# Mutations in a helical minibinder against a clathrin heavy chain linker protein

The binder covered a largely helical surface near the C-terminus of its target, a clathrin heavy chain linker core motif domain-containing protein from Bilateria. Exposed hydrophobic side chains lay there among polar and charged ones. All structures and outcomes described here were computed, and none was tested experimentally.

Target sequence: MVDVFTEYNLIQQCTSFLLDALKNNRPSEGPLQTRLLEMNLMHAPQVADAILGNQMFTHYDRAHIAQLCEKAGLLQRALEHYTDLYDIKRAVVHTHLLNPEWLVNFFGSLSVEDSLECLRAMYRLTSGRTCR

Starting binder sequence: MSRRELKEYYARIATGLKNLFKKLKKRLRRMARERAGSPDGEAVREYVDRAIEELDEMYEAFMRVLERRLERELEALDQ

This is the structural model for those sequences.
């Protein structure tokens, strides 16, 4: 059984190979795009963050990757992918008001009603009604 | 992080939050103005007035949270 350092090196080698093999963003390669992001969200989140930030791929399973981003603590990436208000509210409360400039832009992309619902969820967390 | 840097960090957060709430209230007030002449204009105005009151309440609560966080971090630095 390989140790954590050896496993990390194999993941890095696989990532380097797949980045080159998938660089043309072909529609038929969506499952491999998903697998590449999946692997890095589990083992090298900052590599996955860079891949997503550069918008290299568009054919992966967005719903699945959004959930993995959230689990990895990449809340901005998760929120960039979520479209359902339930998922958005769950993720946004964990930002803890730490990046207000990003939040201003994010809420600008939502309807006023959806923005109110998100703020209400964050307010419940801070008011102690949900933290008792 | 120094005391000065910590205070500046929280001031940036507070300014961003203030801008967020200001923009939302502006969008709500625009909604009320655009519907003022329509059959449902009174109902929309009442909704907007209540939403603005709610936003003001939430804003004050969030500002208190930021102040408490800053106070705790400043106390940790003094120890």

The binder had 79 residues, so all higher residue numbers refer to the target. Its first helix lay against target P100, V104, F107 and V112, and its second against L116, R120, Y123 and T126. A script chose mutations in the binder, and each mutant was compared with the incumbent, the best design up to that point, initially the starting sequence.

## The middle of the interface, around L116 and L119

The mutant F21L/K23Q/A61L ranked far worse. Binder L21 still met target L119, Q23 gave up a marginal contact with V104, and L61 reached beyond Y123 to T126 and S127. Binder E54 also stopped packing on R120. The smaller side chain at 21 may have filled the interface less well, but no mutation was tested alone.

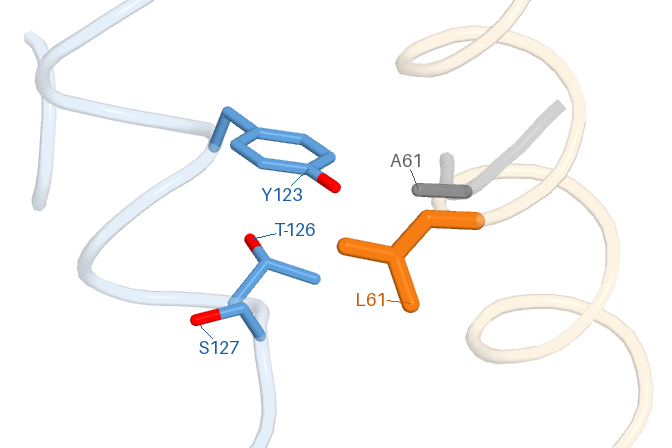
A61L beside target Y123, T126 and S127, with the old side chain gray, the new one orange and target residues blue. Here and below, any dashes link polar atoms that lie close in one sampled model; the text follows the consensus of the predictions, so the two can differ.

L20W with M58N gave a large predicted loss, and the binder could not be placed reliably. Its L20 had rested on target V104 and F107, and M58 on L119, R120 and Y123. Tryptophan may have been too bulky for the first site, and asparagine too short and polar for the second.

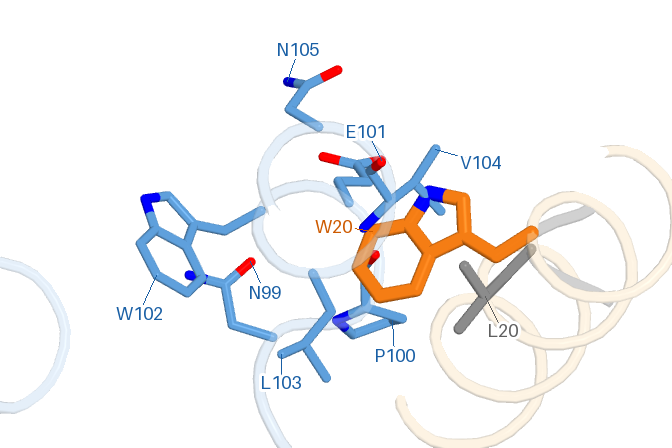
L20W laid onto the earlier pose, near target P100, L103 and V104.

Predicted binding was much weaker for E54M/E57Y, which had no dependable binding mode. Binder E54 had formed a salt bridge with target R120, and E57 a hydrogen bond with Y123. Methionine could not pair with arginine as a carboxylate does, a plausible part of the cost.

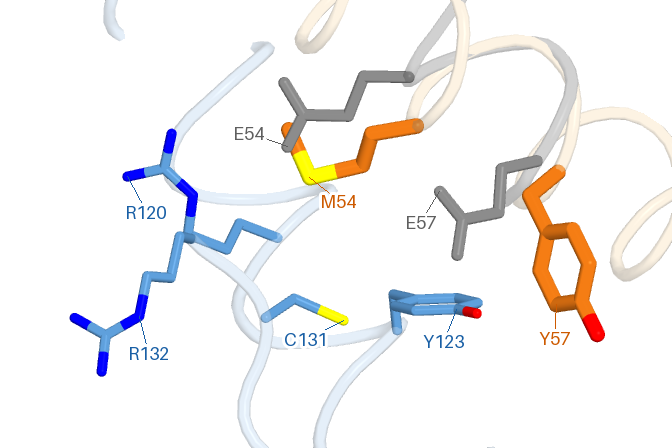
E54M and E57Y with target R120 and Y123.

F21V/K23G/L55W was far inferior by the score, and its placement was uncertain. The mutations shrank the binder side chain on target L119, enlarged the one on L116, and introduced a glycine, which tends to destabilize helices.

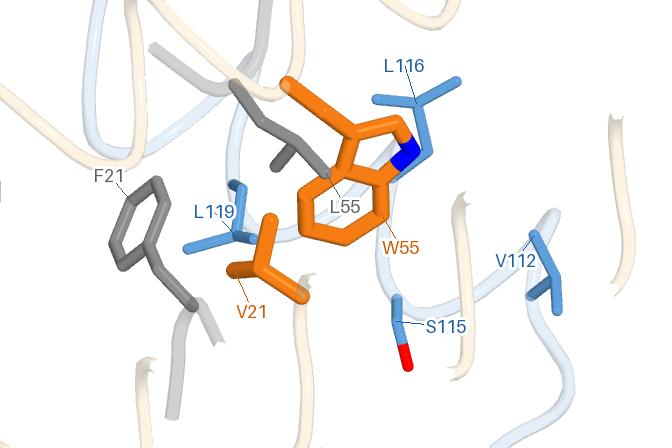
F21V and L55W among target V112, S115, L116 and L119.

Y47G with L55F also ranked far worse. Binder Y47 had only grazed target E113 and L116, whereas L55 had packed on L116. No reliable complex emerged to distinguish crowding by phenylalanine from loosening of the helix by glycine.

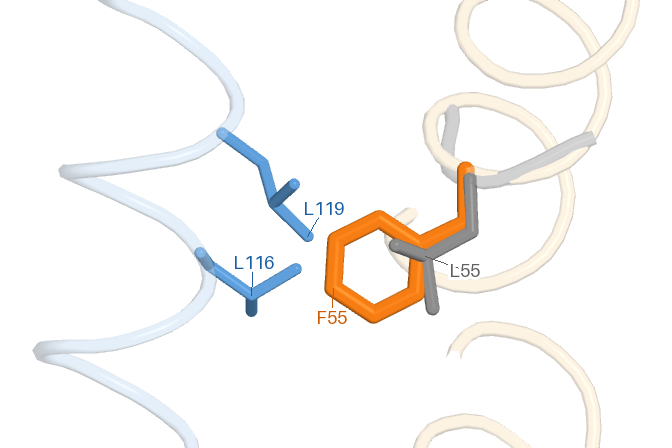
L55F superimposed on the earlier pose, beside target L116 and L119.

L24V/L55Y/R69I produced a large predicted loss. The original binder residues had contacted target S115, L116 and the H96 backbone, respectively. The mutant docked differently, with V24 and Y55 on target L10, and I69 on target S28, P31 and L32. The move suggested a poorer fit at the original site.

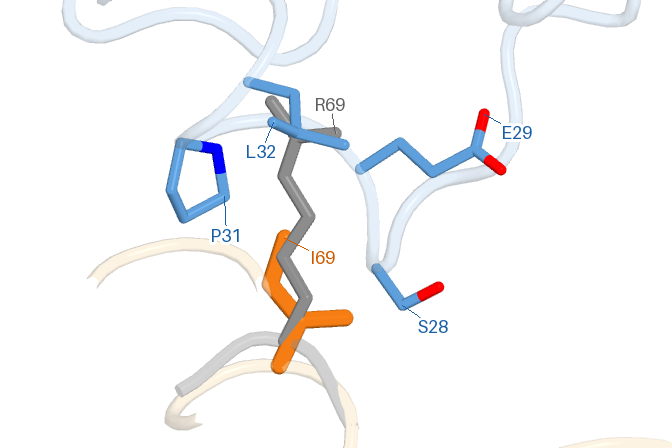
R69I near target S28, P31 and L32, with the old binder laid onto the new pose.

## The region from H96 to T126

I13Y with V65D left the ranking essentially unchanged, and was not retained. Binder I13 had packed on target P100, whereas tyrosine lay against H96 and hydrogen bonded to its backbone. Aspartate kept valine's contact with T126, and binder F62 lost L97. These positions appeared to tolerate polar groups.

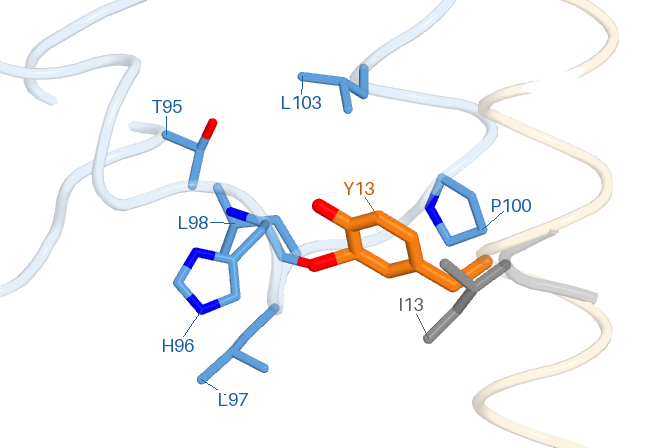
I13Y near target H96, L97 and P100.

For L24N/F62H, predicted binding was much weaker. Binder N24 hydrogen bonded to target S115, where leucine had packed. H62 kept M122, Y123 and T126 and added a hydrogen bond to T126, but lost L97, while binder E57 lost its bond to Y123. The new hydrogen bonds probably did not repay the loss of hydrophobic surface, since polar groups must shed water to be buried.

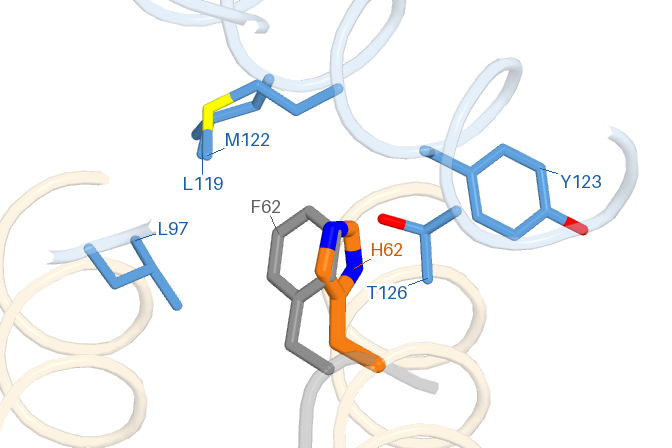
F62H among target L97, M122, Y123 and T126.

The mutant I13M/M58E/L66K ranked worse. Binder M13 stayed on target P100, and K66 lost leucine's faint contact with L97. E58 traded methionine's packing on L119, R120 and Y123 for a salt bridge with R120. The binder shifted, bringing its Y9 and R12 onto the H96–P100 region while separating R27 from V112 and E54 from R120. The new charge pair thus seemed to replace an existing one, at the expense of packing.

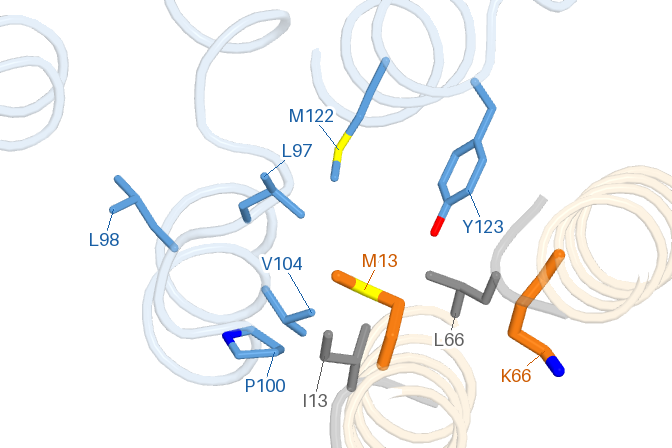
I13M and L66K with target L97, P100 and M122.

E54D/L55I/F62V brought a large predicted loss and no trustworthy pose. The mutations kept each residue's general chemistry, but shortened the acid facing target R120, changed the branching against L116 and removed the ring from M122, Y123 and T126. Reach and shape therefore seemed to matter too.

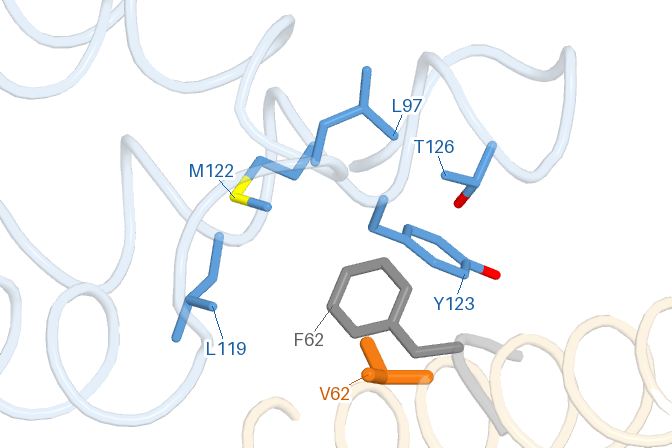
F62V with target M122, Y123 and T126.

I13M with L55W was far inferior by the score, with no well-defined complex. Methionine at binder position 13 had earlier preserved the contact with target P100, so tryptophan against L116 was the likelier cause.

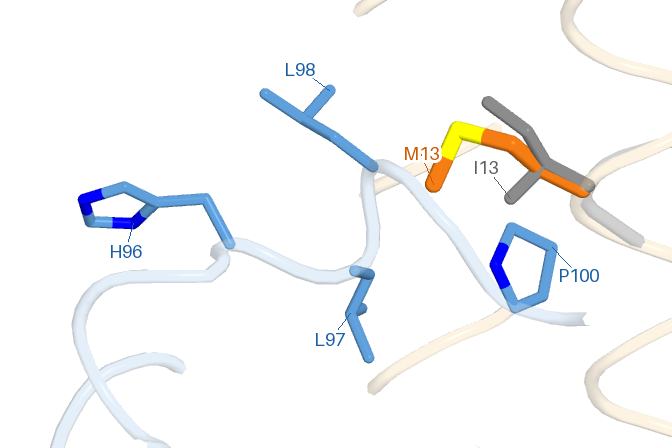
I13M laid onto the earlier pose, near target H96 and P100.

I13F/L20W ranked far worse and could not be docked with confidence. Binder position 13, beside target P100, had already tolerated an aromatic ring. Suspicion therefore fell again on tryptophan in the space by V104 and F107.

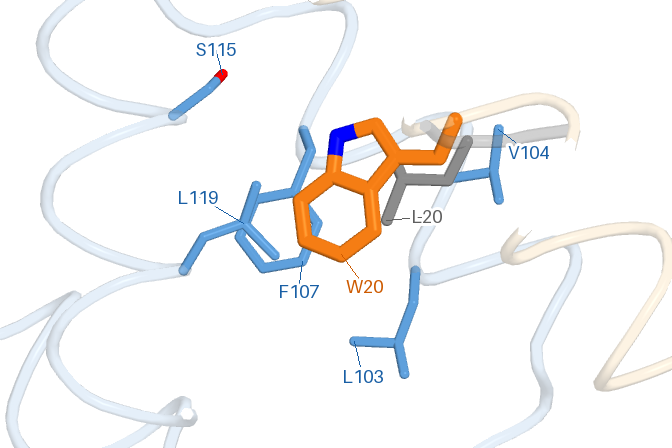
L20W among target L103, V104 and F107.

Predicted binding was much weaker for E54L/M58F/F62W, whose pose was unresolved. The binder lost the acid that paired with target R120 and gained bulk at both positions packing around Y123. Added hydrophobic surface was evidently not enough in itself.

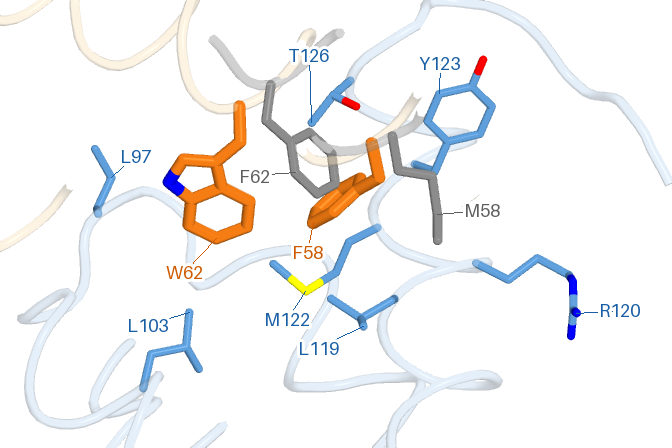
M58F and F62W with target L119, M122 and Y123.

## The face from V104 to R120

L20D/L24Y/R69G gave a large predicted loss, without a credible pose. It put a charge where the binder had met hydrophobic target V104 and F107, and a large ring where it had met S115. It also removed the side chain that had bonded to the H96 backbone. Any of these could have contributed.

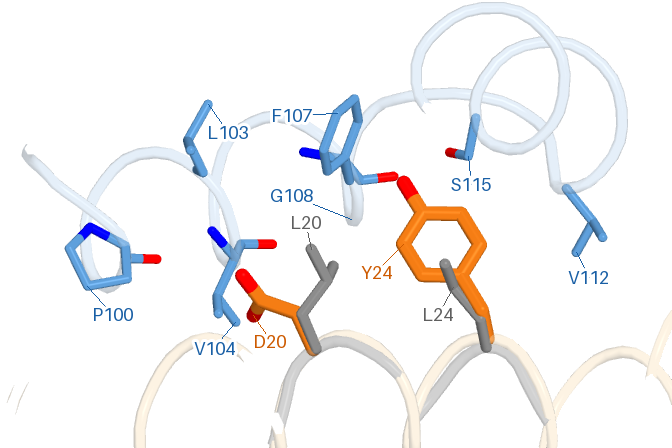
L20D and L24Y on the earlier pose, near target V104, F107 and S115.

The combination R27I/L28V/E57Y was far inferior by the score, and its position was uncertain. Binder R27 and L28 had both packed on target V112, and R27 had hydrogen bonded to the L110 backbone, which isoleucine's side chain could not do. Tyrosine also replaced the glutamate bonded to Y123.

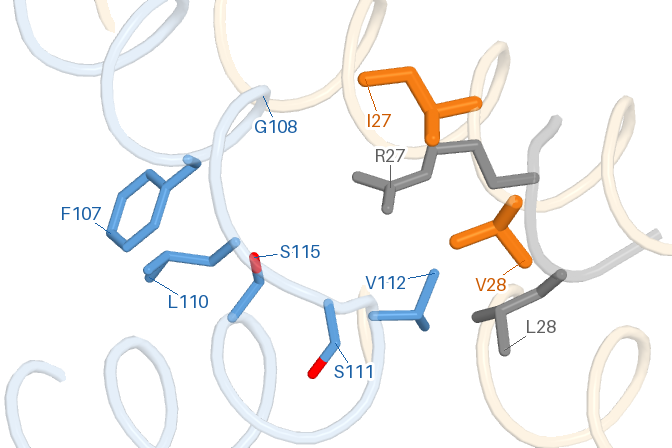
R27I and L28V beside target L110 and V112.

E54Q/L55W/A61G ranked far worse, with no reliable placement. The binder lost the charge facing target R120 and the methyl group on Y123, and again presented tryptophan to L116. Every replacement of binder L55 had accompanied a large predicted loss, though always alongside other mutations.

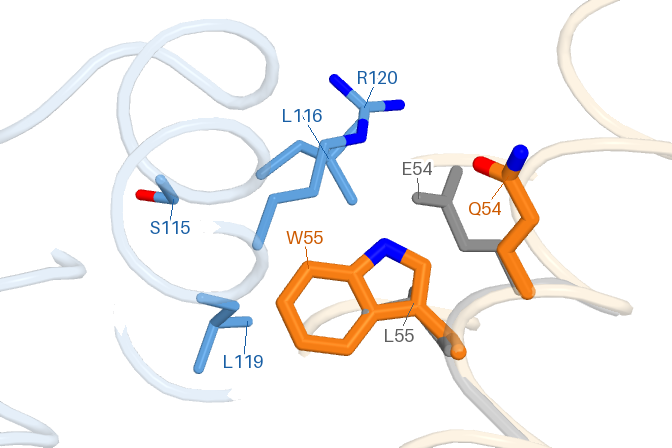
E54Q and L55W laid onto the earlier pose, with target L116 and R120.

## The flanks at P100 and Y123

G16A with L20I gave a predicted gain and became the incumbent. Binder G16 had scarcely reached target P100 and V104, whereas alanine packed on P100. I20 kept V104 and F107 and added L103. Nearby, binder N19 gained V104, and L24 gained V112 and L116. This apparently outweighed the loss of I13 packing on P100, the E57 bond to Y123 and the F62 contact with L97. Alanine's helix preference and isoleucine's shape may both have helped the first helix seat closely.

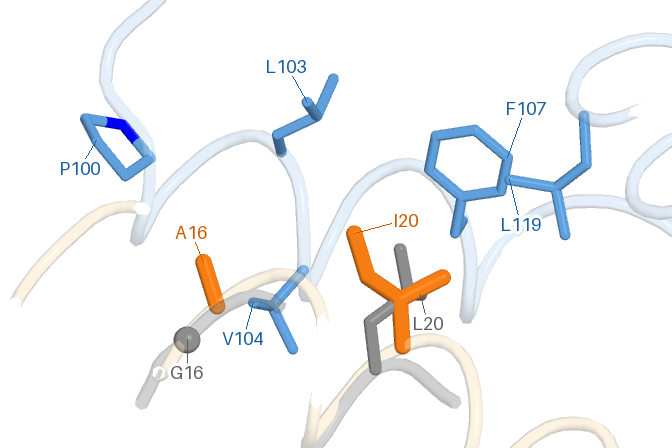
G16A and L20I with target P100, L103, V104 and F107.

K23R/A61G ranked level with this incumbent and was not carried forward. Binder R23 packed on target V104, as lysine now did. Glycine left little contact with Y123, while binder I20 gained L119. The methyl group at 61 seemed dispensable here, unless the two mutations offset each other.

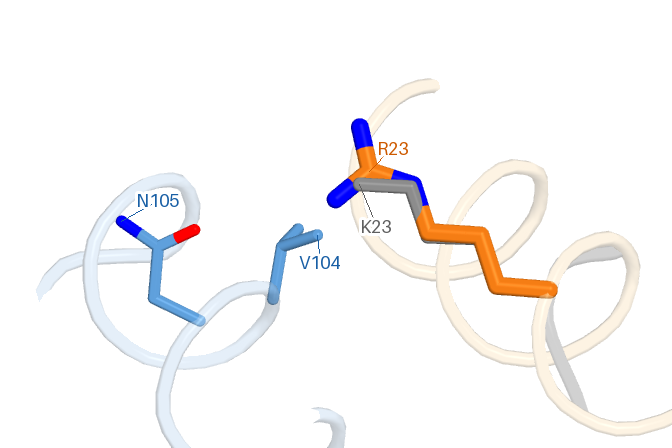
K23R beside target V104 and N105.

Predicted binding was stronger for I13R/A61V/V65D, which replaced the incumbent. Binder I13 had retained only a slight contact with target P100, whereas arginine packed on H96, and binder Y9 gained a hydrogen bond to the H96 backbone. V61 extended alanine's contact with Y123 to T126, and D65 stayed on T126. Both flanks appeared better covered, but the gain could not be assigned to one mutation.

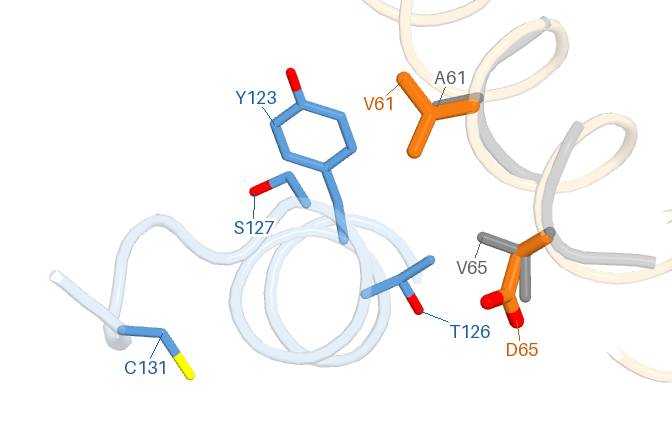
A61V and V65D with target Y123, T126 and S127.

## The interface as a whole

This last mutant was the best design overall. It carried I13R, G16A, L20I, A61V and V65D, ranked far better than the starting binder and had a confidently predicted interface.

Final binder sequence: MSRRELKEYYARRATALKNIFKKLKKRLRRMARERAGSPDGEAVREYVDRAIEELDEMYEVFMRDLERRLERELEALDQ

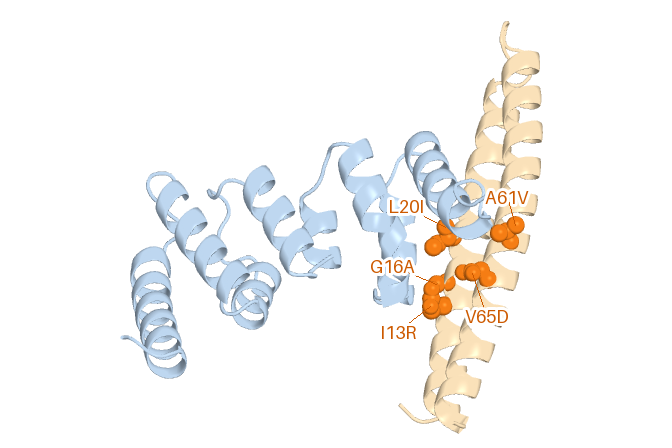
The final complex, with the target pale blue, the binder pale orange and side chains that differ from the start as orange spheres.

The predictions favored a closely fitted hydrophobic core. On the binder's first helix, this meant alanine at 16 on target P100, isoleucine at 20 on L103, V104 and F107, phenylalanine at 21 on L119, and leucines at 24 and 28 around V112. On the second, it meant leucine at 55 on L116, methionine at 58 across L119, R120 and Y123, and phenylalanine at 62 on M122, Y123 and T126, with valine fitting alongside at 61.

Polar side chains were favored at the rim. Binder E54 paired with target R120 and R12 with E101, while R27 and Y9 bonded to the backbones of L110 and H96. Binder positions 13 and 65 accepted arginine and aspartate.

The predictions disfavored mutants with aromatic bulk at binder position 20 or 55, polar residues at 20, 24, 58 or 62, smaller side chains at 21, or any replacement of E54. Because mutations always came in groups, each of these preferences remained an inference.